Biochemist: The target is a cystatin domain-containing protein from Acrobeloides nanus, and the binder is a nanobody. The site is chemically mixed. A strand runs from Glu65 through Thr66, Ile67 and Ser68 to Val69, so acid, polar and greasy groups sit side by side. Next to it lie a helix with Gln42 and Lys46, and loops around Asn37 and Asn91 to Pro98. How does one surface satisfy all of that?

Target sequence: MNKRLYALFLFSVFCWYNIFVSGQCSLPGGICNQDPNSTEFQNVLKLALDEFNTKEQKNCDCLYETISVSNVSSQVVAGLLWRFEAVVAPNCDKGVQPQAYNFTVWIKVNGEAPEITWTPA

Starting nanobody: QVQLVESGGGSVQAGGSLRLSCAASGVTDNIRHMGWFRQAPGKQREFVAAIKVSDGRPYYADSVKGRFTITRDNAKNTMYLQMDSLKPEDTAVYYCNALRRDALDYELQYWGQGTQVTVSS

A model of the two together, with the target as the first chain:
């Protein structure tokens, strides 16, 4: 019984290791363009918008939503550093015009909270 | 899954007008926004105008306010951009864009092939 449990654990770890080895960029620190529709980026976008709404929106009834996203890239630097431009606007009529922002999202290797910043584009 | 086809581009003298069309086909349910972006040679793609599908609310970049009008025909799934008082700096390839929310709440983007607009001084 114990030997079969070890085998199951080893197979799980081996499959997990192979899943994490992806060849997006040729060298560490290289910048790679990324598909805005990928699952990986969509999760990053949700994190960025949640943080943006927490900091920039004082009214929970009128959250910012994405009009578009462009220029998505990632860079391997002690985790993944994502960069993208997003055009955002409130989801209600407040007379606020759409505004483009350059977002940076750093997903760290050690499970610390992501670092998320933005500047007007 | 969503196919976008632009038409109506061409050449015009400064002060003239053009009307662009974008027809959407395929999986067109849950399209949240449709919009226009443009890219001049050597420049990044920039936002021009968008329309919120649920209520028809338009958004405009500051550079085109008062000159461009975006509308949508819900029955035909077709978006229009009326461009008046055209300037040489409006010269670009114009891209239709649609943002669709899927069953996983991902915000997926689709792009047309682009249509050339050339404004002579």
């Amino acid at each position: 019984m114990n030997k079969r449990l070890y085998a199951l654990f080893l197979f799980s770890v081996f499959c997990w290791y192979n899943i994490f080895v992806s060849g997006q960029c040729s060298l560490p620190g290289g910048i790679c363009n990324q598909d805005p529709n990928s699952t990986e980026f969509q999760n990053v976008l949700k994190l960025a918008l949640d943080e943006f709404n927490t900091k920039e929106q004082k009214n929970c009834d009128c959250l910012y939503e994405t009009i578009s996203v462009s220029n998505v890239s990632s860079q391997v630097v002690a985790g993944l550093l994502w960069r993208f431009e997003a055009v955002v606007a409130p989801n209600c009529d407040k007379g606020v015009q759409p505004q483009a922002y350059n977002f940076t999202v750093w997903i760290k290797v050690n499970g610390e909270a992501p670092e998320i910043t933005w500047t007007p584009a | 899954q969503v196919q976008l086809v632009e038409s109506g581009g061409g050449s015009v003298q400064a002060g003239g007008s053009l009307r662009l069309s974008c027809a959407a086909s395929g999986v067109t349910d849950n399209i949240r926004h449709m919009g226009w972006f443009r890219q001049a040679p050597g420049k990044q793609r920039e936002f021009v105008a968008a329309i919120k599908v649920s209520d028809g609310r338009p958004y405009y970049a500051d550079s085109v306010k008062g000159r461009f009008t975006i509308t949508r025909d819900n029955a035909k799934n077709t978006m229009y951009l009326q461009m008046d008082s055209l300037k040489p700096e409006d010269t670009a390839v114009y891209y239709c864009n649609a943002l669709r929310r899927d069953a996983l709440d991902y915000e997926l983007q689709y792009w047309g092939q682009g249509t050339q607009v050339t404004v002579s001084s």

Structural biologist: By matching each patch with its own chemistry. Keep in mind that the structures and the binding outcomes are all computed: plausible guesses from a model, not laboratory measurements.

Biochemist: Take CDR3 first. Leu99 packs against target Thr66, and Tyr106 against target Thr39, Gln42 and Lys46. If I introduce Leu99 to Phe with Tyr106 to Leu, does predicted binding go down?

Structural biologist: Yes, it drops clearly in the predictions, so the starting residues stay. Neither new side chain can be placed with confidence. Phe is bulkier than Leu and may fit poorly at 99, but the two mutations can't be separated.

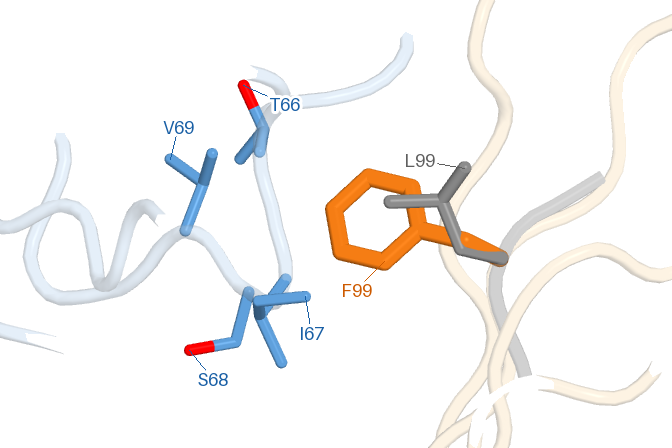
Leu99 to Phe near target Thr66, Ile67, Ser68 and Val69, with the old side chain in gray, the new one in orange and the target in blue. Dashes in these pictures mark polar contacts in a single prediction; a bond that most other predictions lack is treated as absent in the text.

Biochemist: Now Ile31 to Leu, in CDR1. Ile31 has no steady contact with the target. Rank the variant against the starting design: which is predicted to bind more strongly?

Structural biologist: Neither; they look equivalent, and Ile31 is kept. Leu31 also makes no steady contact, although binder Leu99 shifts its packing from target Thr66 to Ile67. Swapping one greasy side chain for another of similar size, away from the target, probably changes little.

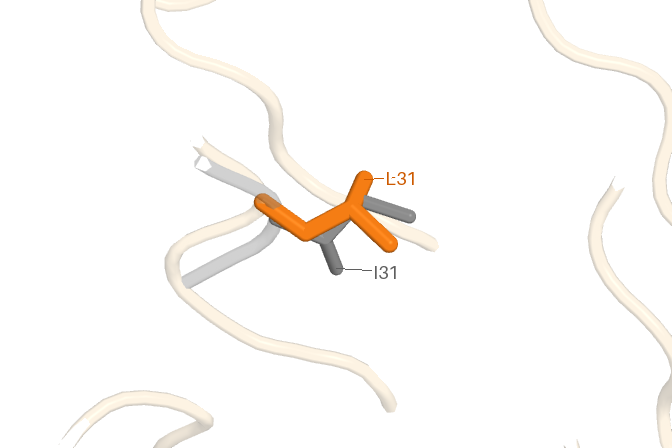
Ile31 to Leu, with no target residue close enough to be drawn.

Biochemist: Consider Tyr106 to Asn together with Gln109 to Asp. Tyr106 packs on target Thr39, Gln42 and Lys46. Gln109 packs on target Ser68 and Val69, its side chain hydrogen-bonds to the backbone of Val69, and its own backbone bonds to Asn37. Is predicted binding better after this, or not?

Structural biologist: Not. It's far worse by prediction, and both residues stay. The model finds no trustworthy placement for either replacement. Asp brings a negative charge and a shorter side chain to a spot where neutral Gln fits, which may hurt, but the pair hides each mutation's share.

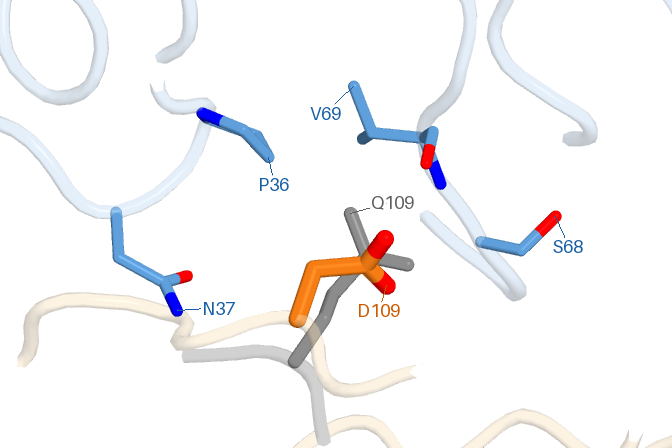
Gln109 to Asp near target Pro36, Asn37, Ser68 and Val69.

Biochemist: In CDR2, Arg57 hydrogen-bonds to the backbone of target Pro90 and Cys92, while Tyr59 packs on Ile67, Ala89 and Pro98. May I ask you to tell me whether the Arg57 to Met, Tyr59 to Ala variant is predicted to bind less or more avidly than the best design so far?

Structural biologist: Equally avidly, as modelled, so Arg57 and Tyr59 remain. Met57 now packs on target Asp93, Ala59 keeps only Pro98, and binder Gln109 adds packing on Pro36. Those new contacts may offset the lost ones.

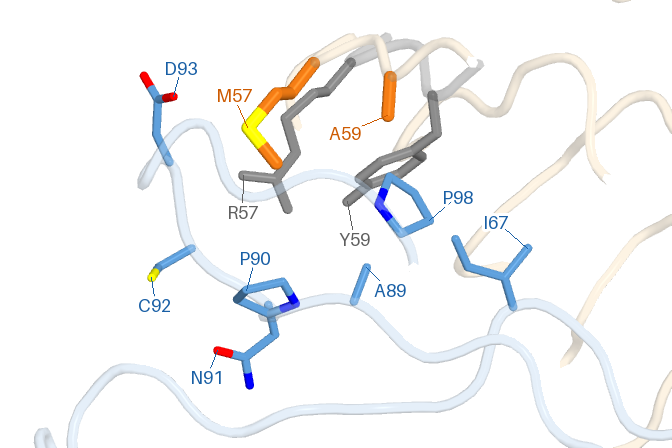
Arg57 to Met and Tyr59 to Ala near target residues including Ile67, Pro90, Asp93 and Pro98.

Biochemist: Lys52, also in CDR2, forms a salt bridge with target Glu65 and hydrogen-bonds to the backbone of Asn91. So if I introduce Lys52 to His, does predicted binding go down?

Structural biologist: No, it is expected to hold steady, and Lys52 stays. His52 makes only slight contact with Glu65. The contacts don't explain why losing a salt bridge appears to cost nothing.

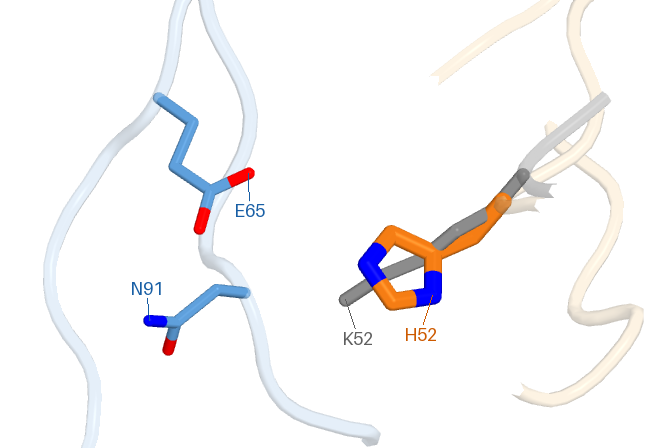
Lys52 to His near target Glu65 and Asn91.

Biochemist: Rank Leu99 to Pro with Glu107 to Gly against the best design so far. Leu99 packs on target Thr66; Glu107 hydrogen-bonds to Thr66 through its side chain and to Gln42 through its backbone. Which is predicted to bind more strongly?

Structural biologist: The reference, by a wide margin in the predictions, so Leu99 and Glu107 stay. Neither new residue has a reliable pose. Gly has no side chain to replace Glu107's bond to Thr66, a likely part of the loss, though Pro99 may contribute too.

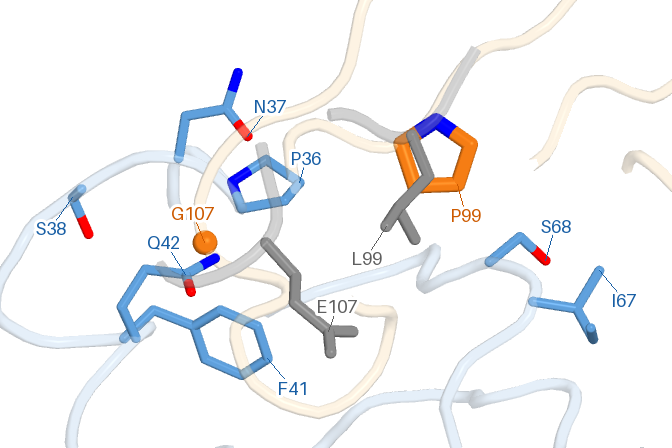
Leu99 to Pro and Glu107 to Gly, laid onto the earlier design's pose, near target residues including Asn37, Gln42, Ile67 and Ser68.

Biochemist: Leu99 to Met, then, on its own, with Thr66 still the old contact. Is predicted binding better, or not?

Structural biologist: Better, yes, as modelled, and Met99 is carried forward. Met99 itself only grazes target Thr66 and Ile67. Around it, binder Arg101 gains a salt bridge with Glu65 as Lys52 loses its own, and Glu107 bonds to the backbone of Thr66. Phe47 and Tyr59 each lose a packing contact. Perhaps flexible Met lets the loop settle differently, but the contacts don't prove it.

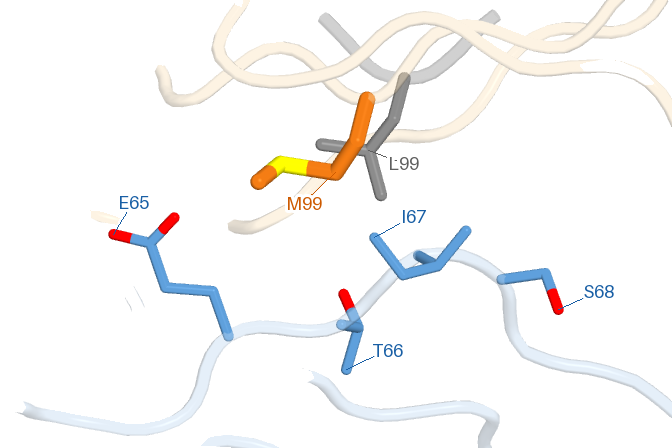
Leu99 to Met near target Glu65, Thr66, Ile67 and Ser68.

Biochemist: With Met99 in place, Tyr106 packs on target Thr39, Gln42 and Lys46 and hydrogen-bonds to Asn43. May I ask whether the Tyr106 to Glu variant is predicted to bind less or more avidly than the best design so far?

Structural biologist: Far less avidly, by prediction, so Tyr106 stays. Glu106 just brushes target Asn37 and Gln42. Binder Arg32 gains contacts with Glu65 and Thr66, but Arg101 loses its salt bridge, and Lys52 and Leu104 each lose a hydrogen bond. The likely problem is a negative charge with no partner: no salt bridge to Lys46 appears.

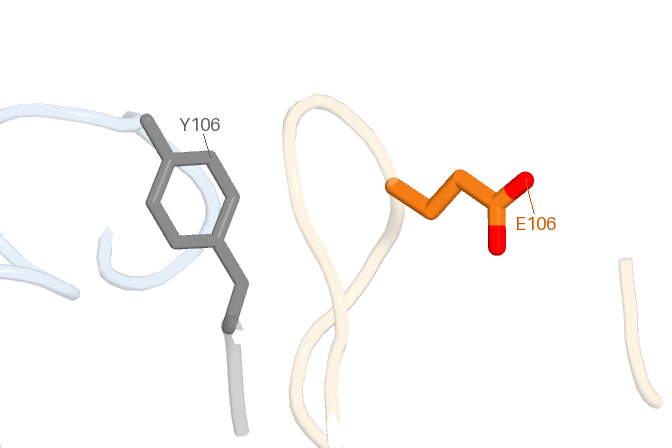
Tyr106 to Glu, with the old binder laid onto the new pose and no target residue close enough to be drawn.

Biochemist: Now Asn97 to Gln with Tyr106 to Asn. Asn97 touches target Ile67 and Ser68 only lightly, and Tyr106 has the contacts just described. Does predicted binding go down?

Structural biologist: No, it is predicted to go up, and Gln97 and Asn106 both join the best design so far. Gln97 hydrogen-bonds to the backbone of target Ile67, and Asn106 packs on Gln42. The longer Gln may reach what Asn could not, but the pair shares the credit.

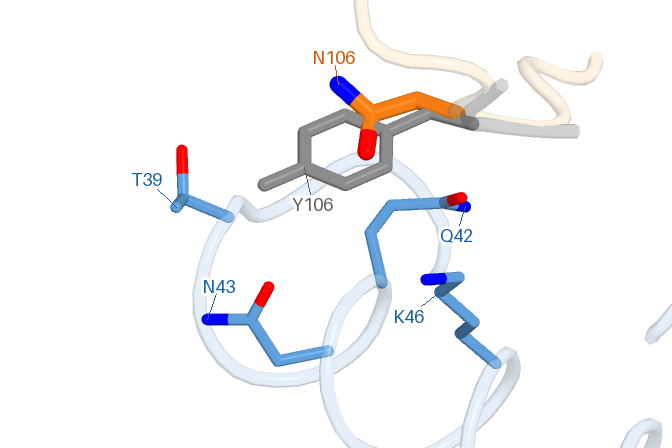
Tyr106 to Asn near target Thr39, Gln42, Asn43 and Lys46.

Biochemist: Rank Asp55 to Gly plus Arg101 to Val against that design. Asp55 has no steady target contact; Arg101 holds the salt bridge with Glu65. Which is predicted to bind more strongly?

Structural biologist: The variant appears stronger in the predictions, so Gly55 and Val101 are carried forward. Neither makes steady contact. Instead, binder Arg32 packs on Glu65 and hydrogen-bonds to the backbone of Thr66, and His33 bonds to the backbone of Ile67, while Met99 and Glu107 each give up a contact. Arg32 may be taking over Arg101's role beside the acid; which mutation matters more is unknown.

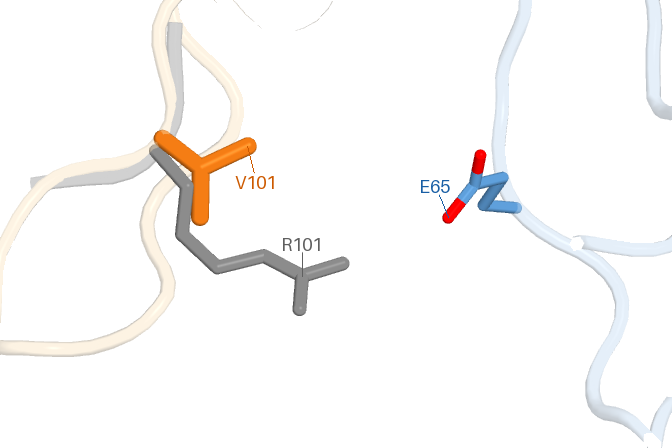
Arg101 to Val near target Glu65.

Biochemist: Thr28 in CDR1 has no steady target contact. Is predicted binding better after Thr28 to Ile, or not?

Structural biologist: Not better; unchanged by prediction, and Thr28 stays. Ile28 makes no steady contact either, so its greasier side chain probably has nothing on the target to work with.

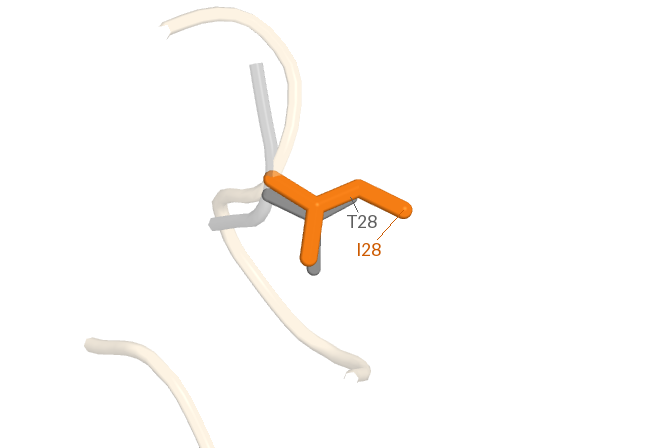
Thr28 to Ile, with no target residue close enough to be drawn.

Biochemist: Consider Val101 to Arg with Gln109 to Thr. Val101 has no steady contact; Gln109 still packs on target Ser68 and Val69, with its side chain bonded to the backbone of Val69 and its backbone to Asn37. Is the variant predicted to bind less or more avidly?

Structural biologist: Far less avidly, as modelled, so Val101 and Gln109 stay. Arg101 does regain its salt bridge with Glu65, but Arg32 loses its packing there and its bond to the Thr66 backbone. Thr109 keeps only the backbone bond to Asn37. The shorter Thr probably can't replace Gln's contacts, though Arg101 may share the blame.

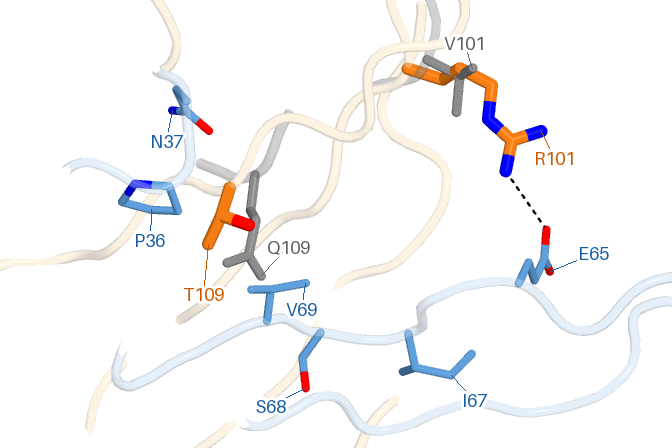
Val101 to Arg and Gln109 to Thr near target residues including Asn37, Glu65, Ser68 and Val69.

Biochemist: Met99 packs on target Thr66, and Leu104 hydrogen-bonds to Lys46 through its backbone. If I introduce Met99 to Leu and Leu104 to Gly, does predicted binding go down?

Structural biologist: No, it holds steady in the predictions, and Met99 and Leu104 are kept. Leu99 lightly touches Thr66 and Ile67, and Gly104 keeps the bond to Lys46. That makes sense, since a backbone bond doesn't need Leu's side chain.

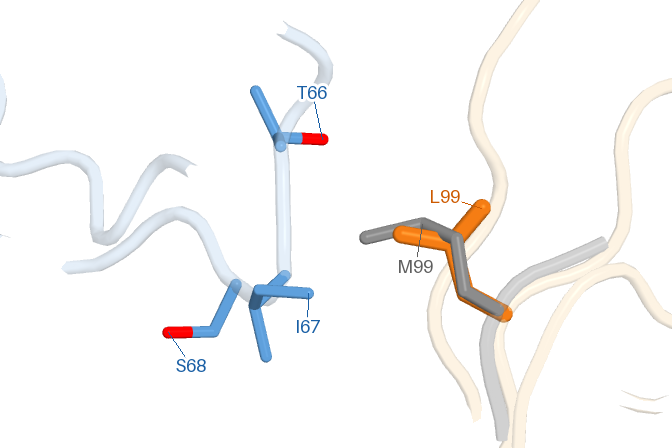
Met99 to Leu near target Thr66, Ile67 and Ser68.

Biochemist: In CDR1, Arg32 packs on and salt-bridges target Glu65 and hydrogen-bonds to the backbone of Thr66. His33 packs on Ile67 and bonds to its backbone. Rank Arg32 to Leu with His33 to Tyr against the best design so far: which is predicted to bind more strongly?

Structural biologist: The reference, by a large predicted margin, so Arg32 and His33 stay. The variant's two side chains have no dependable pose. Leu carries no charge to pair with Glu65, a plausible cause, though the change at 33 is not isolated.

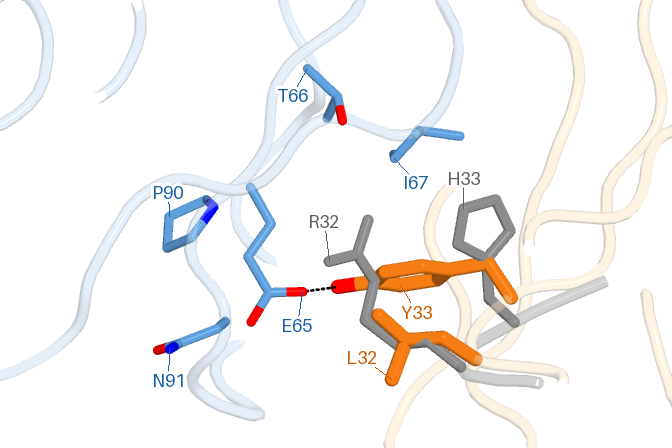
Arg32 to Leu and His33 to Tyr near target residues including Glu65, Thr66, Ile67 and Asn91.

Biochemist: Asp105 lightly touches target Gln42 and Lys46, and Gln109 has the contacts already described. Is predicted binding better after Asp105 to Gly with Gln109 to Thr, or not?

Structural biologist: Not. It's clearly worse by prediction, and both residues stay. Gly105 grazes only Lys46, and Thr109 again keeps just the backbone bond to Asn37. His33, Lys52 and Tyr59 each lose a hydrogen bond to the target's backbone. Thr's short side chain is again a likely factor, with Gly105 a possible second.

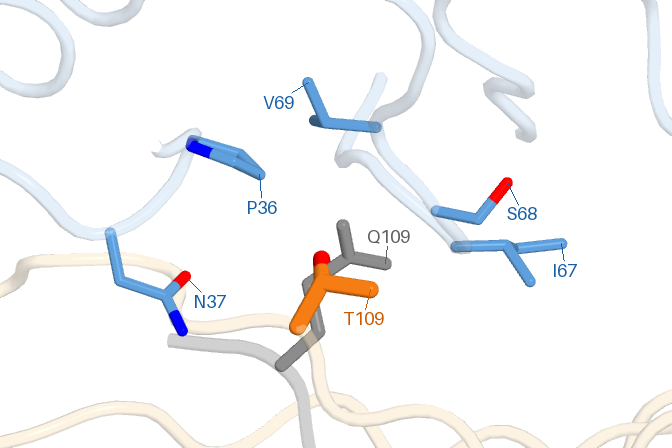
Gln109 to Thr near target Pro36, Asn37, Ile67, Ser68 and Val69.

Biochemist: So which design finishes as the overall best?

Structural biologist: The one carrying Gly55, Gln97, Met99, Val101 and Asn106. It is predicted to bind far better than the start, with moderate confidence in its interface.

Final nanobody: QVQLVESGGGSVQAGGSLRLSCAASGVTDNIRHMGWFRQAPGKQREFVAAIKVSGGRPYYADSVKGRFTITRDNAKNTMYLQMDSLKPEDTAVYYCQAMRVDALDNELQYWGQGTQVTVSS

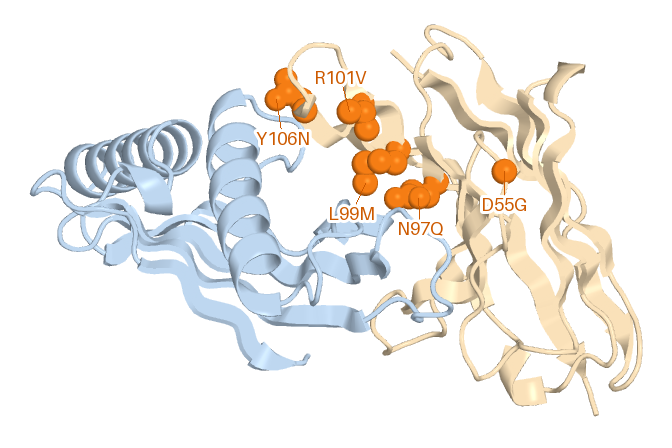
The whole final complex, with the target in pale blue, the binder in pale orange and the side chains that differ from the start as orange spheres.

Biochemist: What, then, does this target want from a binder?

Structural biologist: The predictions favor a positive charge beside target Glu65, with Arg32 the best-supported source in the final design. Lys52 also pairs with Glu65 there, yet His was tolerated at 52 in the starting design. Along the strand, they favor long, neutral, polar side chains: Gln109 against Ser68 and Val69, and Gln97 at the Ile67 backbone. Every variant that replaced Gln109, with Asp or Thr, fared worse, though always alongside another mutation. Glu107 suits Thr66, and losing it coincided with a large drop.

At 99, a flexible, greasy Met or Leu is favored; Phe and Pro appeared only in losing pairs. At 106, facing Gln42 and Lys46, neutral Asn works in the best design, while Glu alone is strongly disfavored. Positions 28 and 31 offer little to gain. Above all, avoid adding negative charge at 106, and be wary of shortening Gln109 or stripping the charge from Arg32.